The target is a DUF4911 domain-containing protein from Desulfuromonadales.

Target sequence: MLEKLYFIVSRKDIGYMRFILESYDGLLFMRTIDAAKGLIEVGFHPSRRQDALALLQSLTVEVGLEPADPPADLAEL

Starting nanobody, numbered sequentially like the target: QVQLQESGGGLVQPGGSLRLSCAASGSISRFLFMGWYRQAPGKQREQVATITIDGNTAYADSVKGRFTISRDNAKNTVYLQMNSLKPEDTAVYYCNAEAAALGRGGGASWGQGTQVTVSS

Computed backbone of the complex, before any changes:
């Protein structure tokens, strides 16, 4: 089961984020949850956690990712 | 839900040092990211430093070599050591933490902030 984190990112950087994450085939899986707010979901396998977090950490510096809460409907089951 | 409380801010002269603390009301060992952000008047909040569950650290370019983030799991506290402070470091500093667990206290926790003012 994927571990999931949620971030706010500037809308101008969503395409860049997708491009970067696709370059790391299968490490991180991104979904845009709310494009107007810039809310994204990023998922990774627990077995790849260390590498996934390292990439996210570098992106936090590069594009100013801000941690966010999951949508309320995703908090159930 | 884990509560975060920042402390250690204050007024300091350029070149001075401060150590910020972020005390959590519960265990920090499960947070995948913890970090410090700052917001100056009229500006967007920006990342300053982060530390992962594995202990890896990263810094904004503007603070590299001057600031050090660390965590003490036994005290449930994350620190930001700030050296060689400049007027440009003046801001409210916020601690945050993020857990990945869906539906079980997952999501982001933010503190209320502590003011750092660097002025001659």
């Amino acid at each position: 089961m994927l571990e999931k984190l949620y971030f706010i990112v500037s809308r101008k950087d969503i395409g860049y984020m997708r491009f970067i994450l696709e370059s790391y085939d299968g490490l991180l899986f991104m979904r845009t949850i709310d494009a107007a707010k810039g809310l994204i979901e990023v998922g990774f396998h627990p077995s790849r956690r260390q590498d996934a977090l390292a990439l996210l950490q570098s992106l936090t510096v590069e594009v100013g990712l801000e941690p966010a809460d999951p949508p309320a409907d995703l908090a159930e089951l | 839900q884990v509560q975060l409380q920042e402390s250690g801010g204050g007024l300091v002269q350029p070149g001075g040092s401060l150590r910020l603390s972020c005390a959590a009301s519960g265990s920090i060992s499960r947070f995948l990211f913890m970090g410090w952000y700052r917001q100056a008047p009229g500006k967007q909040r920006e990342q300053v430093a982060t530390i992962t569950i594995d202990g890896n650290t990263a810094y904004a370019d503007s603070v590299k070599g001057r600031f050090t983030i660390s965590r003490d799991n036994a005290k449930n506290t994350v620190y930001l050591q700030m050296n060689s402070l400049k007027p440009e470091d003046t801001a409210v500093y916020y601690c945050n933490a993020e857990a990945a667990a869906l539906g079980r206290g997952g999501g982001a926790s933010w503190g209320q902030g502590t003011q750092v003012t660097v002025s001659s």

All structures and outcomes here are computed rather than measured, and each effect comes from comparing predicted interfaces.

Taken as a pair, T57V/G106S appears neutral for predicted binding. Binder position 57 only grazes the target's Q57 as either threonine or valine, and position 106 stays at the fringe near target P70. Binder F33 picks up a contact with target F7, but the starting sequence remains the working design.

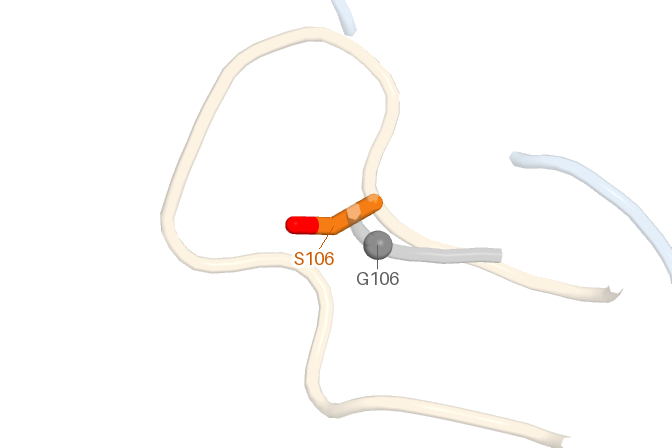
G106S, with no target residue near enough to draw; close-ups show old side chains in gray, new ones in orange and target residues in blue. These views use one predicted model apiece and draw its polar contacts as dashes; the discussion ignores those that don't recur across predictions.

Predicted affinity for the D54T/G103M mutant goes down. Beforehand, binder D54 rests against target Q50, and binder G103 just reaches target A75. The mutant cannot be placed reliably on the target, so the loss cannot be traced to either edit.

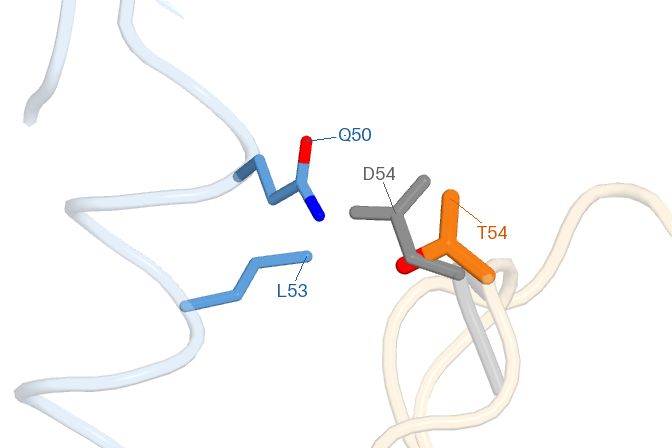
D54T, overlaid on the earlier pose, with target Q50 and L53.

Against the target, D54Y/A99S is predicted to outperform the working design, and it takes over that role. Where aspartate meets only target Q50, the tyrosine in CDR2 lies against R49, Q50 and L53. A broad ring can cover both leucine and the hydrocarbon stems of polar side chains, which plausibly explains the gain. Binder S99 only skims target K4 and L5, though its share is not isolated.

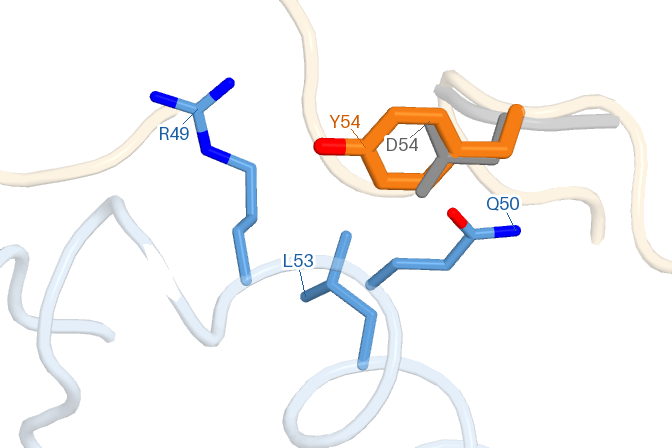
D54Y with target R49, Q50 and L53.

Here R104K/G107S sharply lowers predicted binding, leaving no dependable docked structure. The original CDR3 residues make only glancing contacts, R104 with target A72 and G107 with target A68, D69 and P70. These do not explain so large a loss, although glycine may permit a loop shape that larger residues resist.

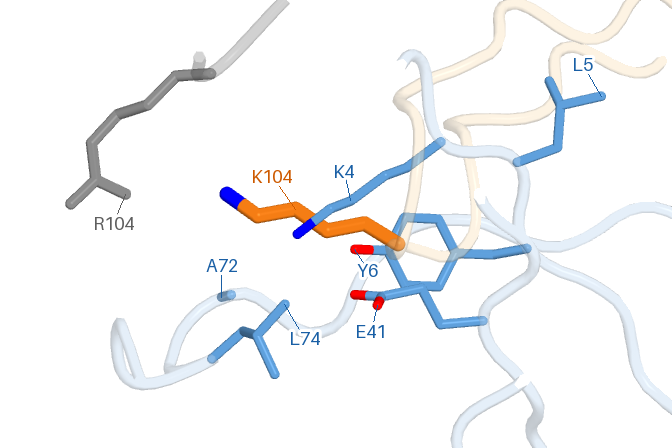
R104K, overlaid on the earlier pose, with target K4, L5, Y6, E41, A72 and L74.

If the binder is given T50H/T52R, it is predicted to bind the target far worse. In the working design, T50 hydrogen-bonds to target Q57 and T52 sits against target L53. The mutant has no trustworthy placement, perhaps because these much larger side chains crowd the helix that CDR2 lies along.

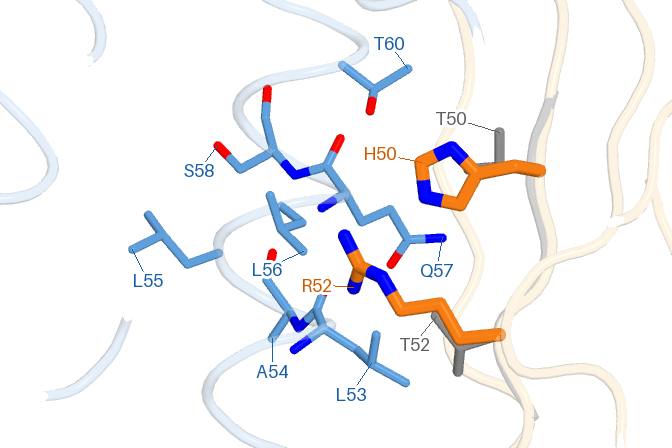
T50H/T52R, overlaid on the earlier pose, with target L53 through S58 and T60.

Next comes L32T/F33L, which is predicted to be far looser than the working design. In CDR1, L32 and F33 both cover target L5 and L53, and F33 extends to L56 and Q57. The mutant's position is uncertain, but shrinking both residues and making one polar probably leaves this hydrophobic patch poorly filled.

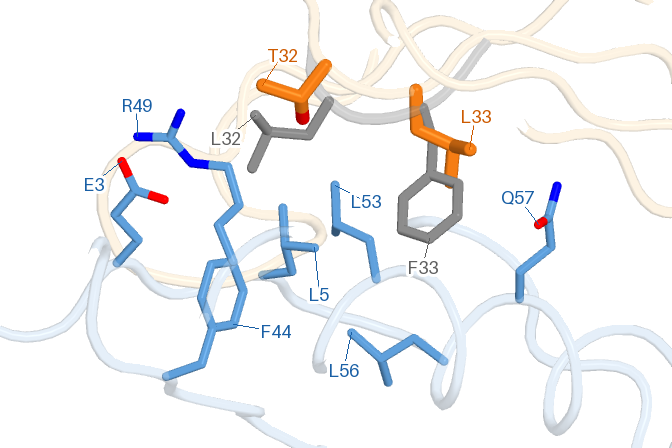
L32T/F33L, overlaid on the earlier pose, with target E3, L5, F44, R49, L53, L56 and Q57.

Taken together, T57N/A100Y appears to disfavor binding in the model. Binder N57 remains marginal to target Q57, and Y100 meets only target E3, as alanine does. Binder Q47 even gains a contact with target V61, so the contacts offer no clear reason for the decline.

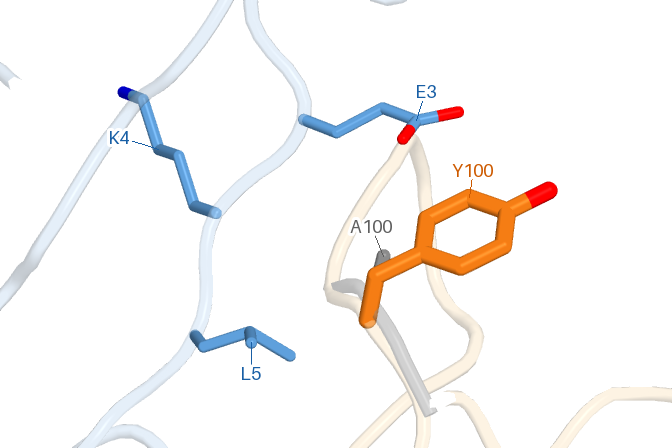
A100Y with target E3, K4 and L5.

Predicted affinity for the I51R/Y54D mutant falls. Binder position 51 hardly reaches target Q57 either way, while restoring aspartate at 54 gives up target R49 and L53. New CDR3 contacts with target P46 and L2 do not compensate. This fits a benefit from the tyrosine, though R51 may carry its own cost.

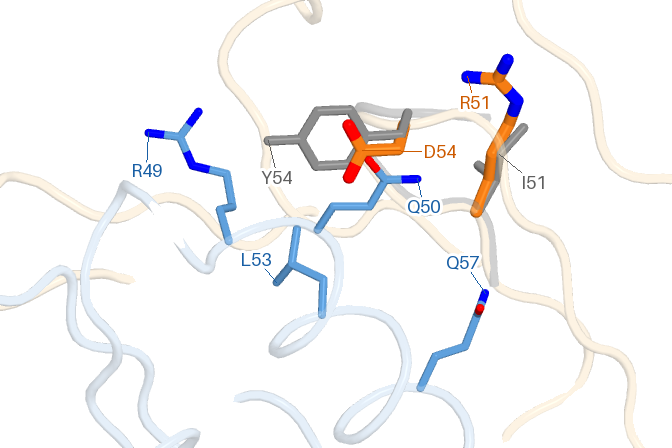
I51R/Y54D with target R49, Q50, L53 and Q57.

Against the target, F33Y/N56G is expected to perform far worse than the working design, and its binding position is unresolved. Tyrosine adds a hydroxyl to the ring that nestles among target L5, L53, L56 and Q57, where a polar group may be costly to bury. Glycine could also loosen the binder backbone at 56, which hydrogen-bonds to target Q57.

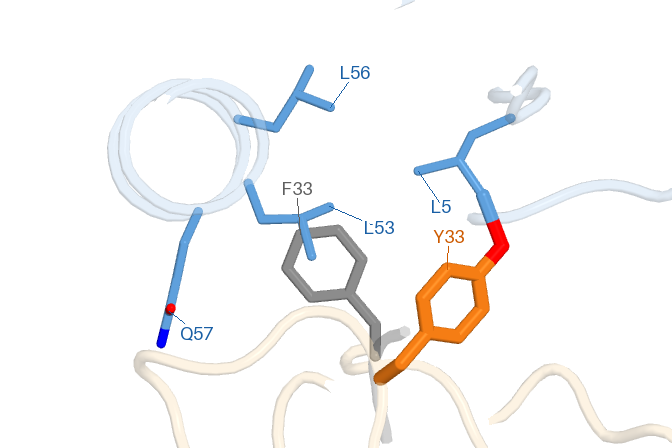
F33Y with target L5, L53, L56 and Q57.

Here T52I/A58G keeps predicted binding steady. Binder I52 retains target L53 and adds Q57, while G58 loses most of alanine's contact with that glutamine. Elsewhere, binder Y37 gains target E66 and binder L32 loses target L5. These shifts may cancel, and the edits are not kept.

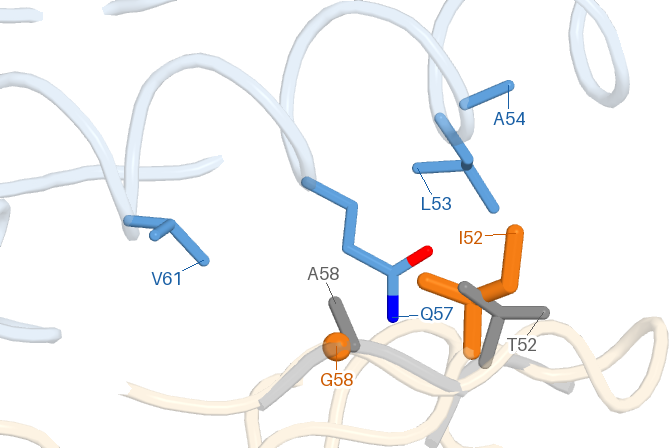
T52I/A58G with target L53, A54, Q57 and V61.

If the binder is given E98H/A100D, it is expected to bind much better, and this mutant becomes the working design. H98 keeps glutamate's contacts with target L5 and P67, adds F7, and hydrogen-bonds to the backbone of Y6. A ring probably suits this nonpolar spot better than a carboxylate does. Binder D100 hydrogen-bonds to the backbone of target K4, despite lying near the like-charged E3, and binder A101 gains target P70. Either edit may contribute to this closer fit along the target's strand.

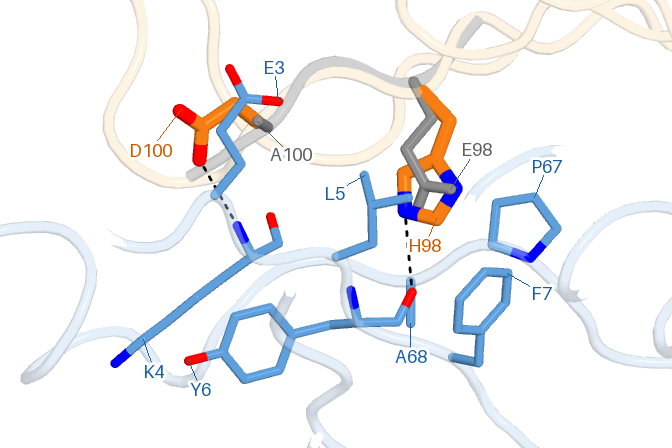
E98H/A100D with target E3 through F7, P67 and A68.

The Y54D/H98A mutant is probably looser than the working design, by prediction. D54 loses the tyrosine's contacts with target R49 and L53, including a hydrogen bond now modelled to R49. A98 only brushes target L5 and P67, giving up F7 and the Y6 bond. Binder F33 also slips off target L5 and L53, suggesting that the two rings help seat the rest of the interface.

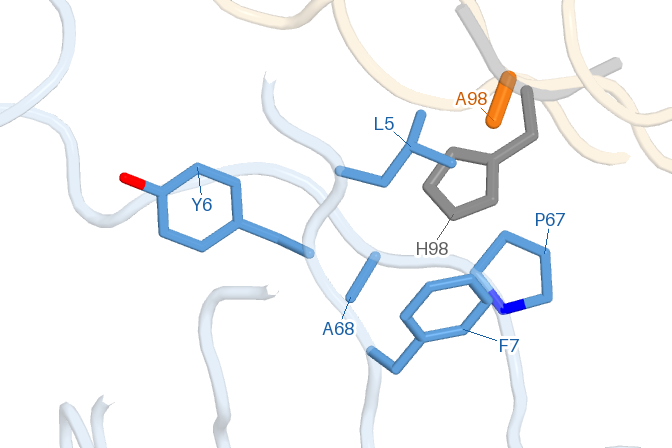
H98A with target L5, Y6, F7, P67 and A68.

As a pair, N56S/L102R appears to favor predicted binding, and both edits join the working design. Binder S56 keeps its backbone hydrogen bond to target Q57 and adds another bond to that residue. Where leucine scarcely reaches target L2, R102 lies along L2 and E3 and hydrogen-bonds to the L2 backbone. Its positive charge may also ease the pairing of binder D100 with target E3.

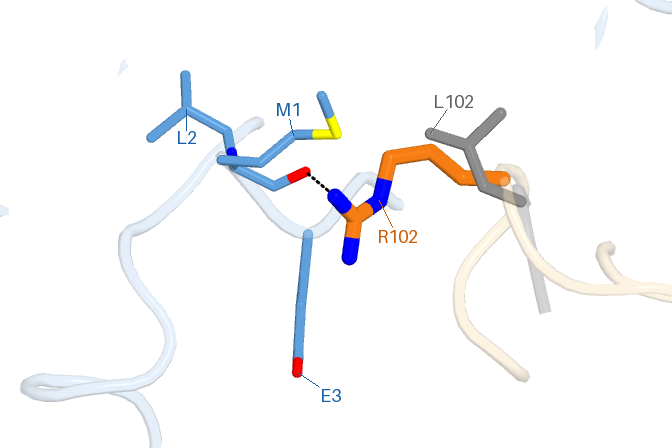
L102R with target M1, L2 and E3.

Predicted affinity for the S99Y/R102F mutant drops steeply. Neither new ring holds a consistent contact with the target. The arginine's grip on target L2 and E3 disappears, binder D100 lets go of target E3 and K4, and binder T52 loses target L53. Despite new framework hydrogen bonds to target L65 and P67, the added rings seem to pull this part of CDR3 off the strand.

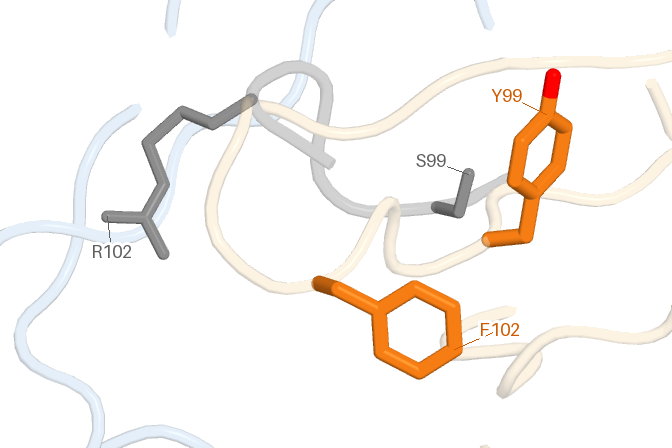
S99Y/R102F, with the old binder overlaid on the new pose and no target residue near enough to draw.

Against the target, A58N/G107R is predicted to trail the working design. Binder N58 contacts target Q57 just as alanine does, and R107 merely grazes target D69 without forming a salt bridge. The contacts explain little, but this is another loss accompanying replacement of G107, consistent with the loop preferring glycine.

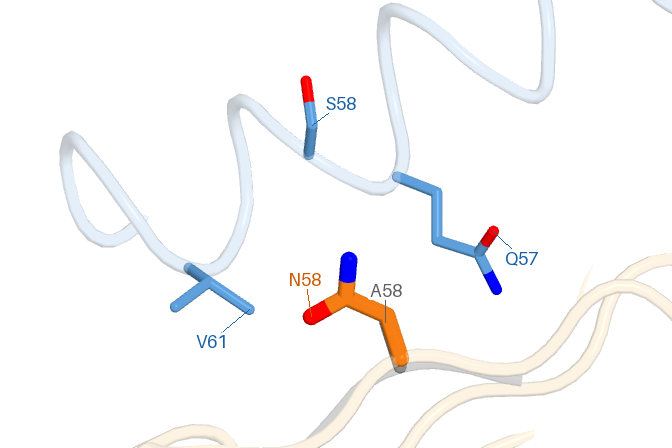
A58N with target Q57, S58 and V61.

Here T52S/H98N greatly lowers predicted binding. Serine lacks threonine's methyl group, and binder position 52 no longer covers target L53. N98 keeps only target P67, losing L5, F7 and the Y6 hydrogen bond. Asparagine can mimic some of histidine's polar chemistry, but apparently cannot replace its ring here.

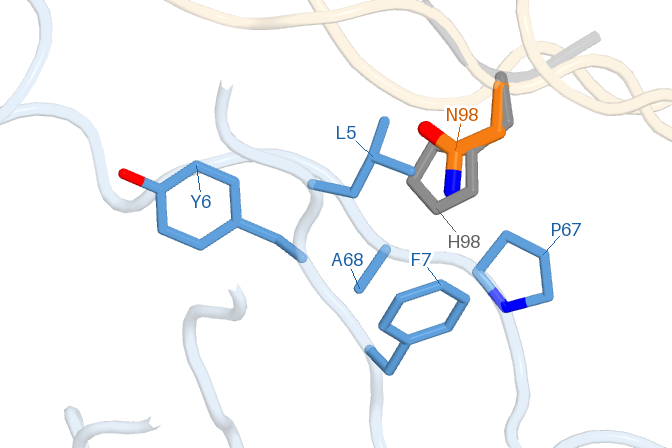
H98N with target L5, Y6, F7, P67 and A68.

If the binder is given D100L/A101L, it is predicted to bind worse. L100 removes the like-charge pairing with target E3 but also the hydrogen bond to the K4 backbone. Binder A101 has its own backbone bond to K4 and touches target K4, Y6 and P70, whereas L101 keeps only P70. Binder R102 loses target L2 and E3 as well, suggesting that bulk prevents the loop's close approach.

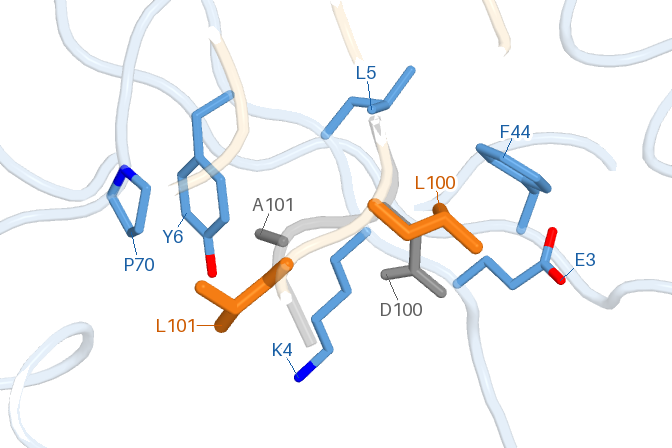
D100L/A101L with target E3 through Y6, F44 and P70.

The best design overall carries D54Y/N56S/E98H/A99S/A100D/L102R. It is predicted to bind far better than the starting nanobody, with a confidently modelled interface.

Final sequence: QVQLQESGGGLVQPGGSLRLSCAASGSISRFLFMGWYRQAPGKQREQVATITIYGSTAYADSVKGRFTISRDNAKNTVYLQMNSLKPEDTAVYYCNAHSDARGRGGGASWGQGTQVTVSS

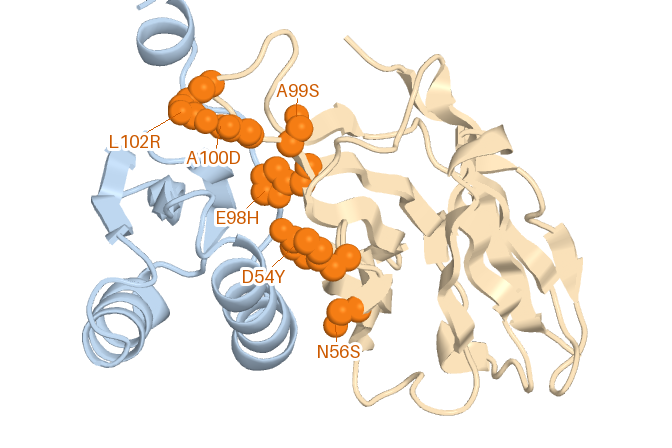
The final complex, with the target in pale blue, the binder in pale orange and side chains that differ from the start as orange spheres.

The predictions favor a binder that covers both the target's helix around L53 and Q57 and its N-terminal strand, though paired edits leave each residue's share an inference. On the helix side, they favor hydrophobic L32 and F33 over the patch formed by target L5, L53 and L56, and an aromatic residue at binder 54 spanning target R49, Q50 and L53. Small hydrogen-bonding residues at binder 50 and 56 suit target Q57, while binder 52 seems to need a branched residue such as threonine or isoleucine against target L53.

Along the strand, they favor histidine at binder 98 against target L5, F7 and P67. Compact residues at 99 to 101, followed by arginine at 102, let CDR3 hydrogen-bond to the target backbone at K4 and L2. The unedited binder residues Y37, N96, A108 and W110 surround target P67, and binder R45 forms a salt bridge with target E66.

The predictions argue against shrinking the side chains at binder 32, 33, 52, 54 or 98, adding a hydroxyl to F33, crowding positions 50 and 52, putting bulky hydrophobic residues at 99 to 101 or phenylalanine at 102, and replacing G107.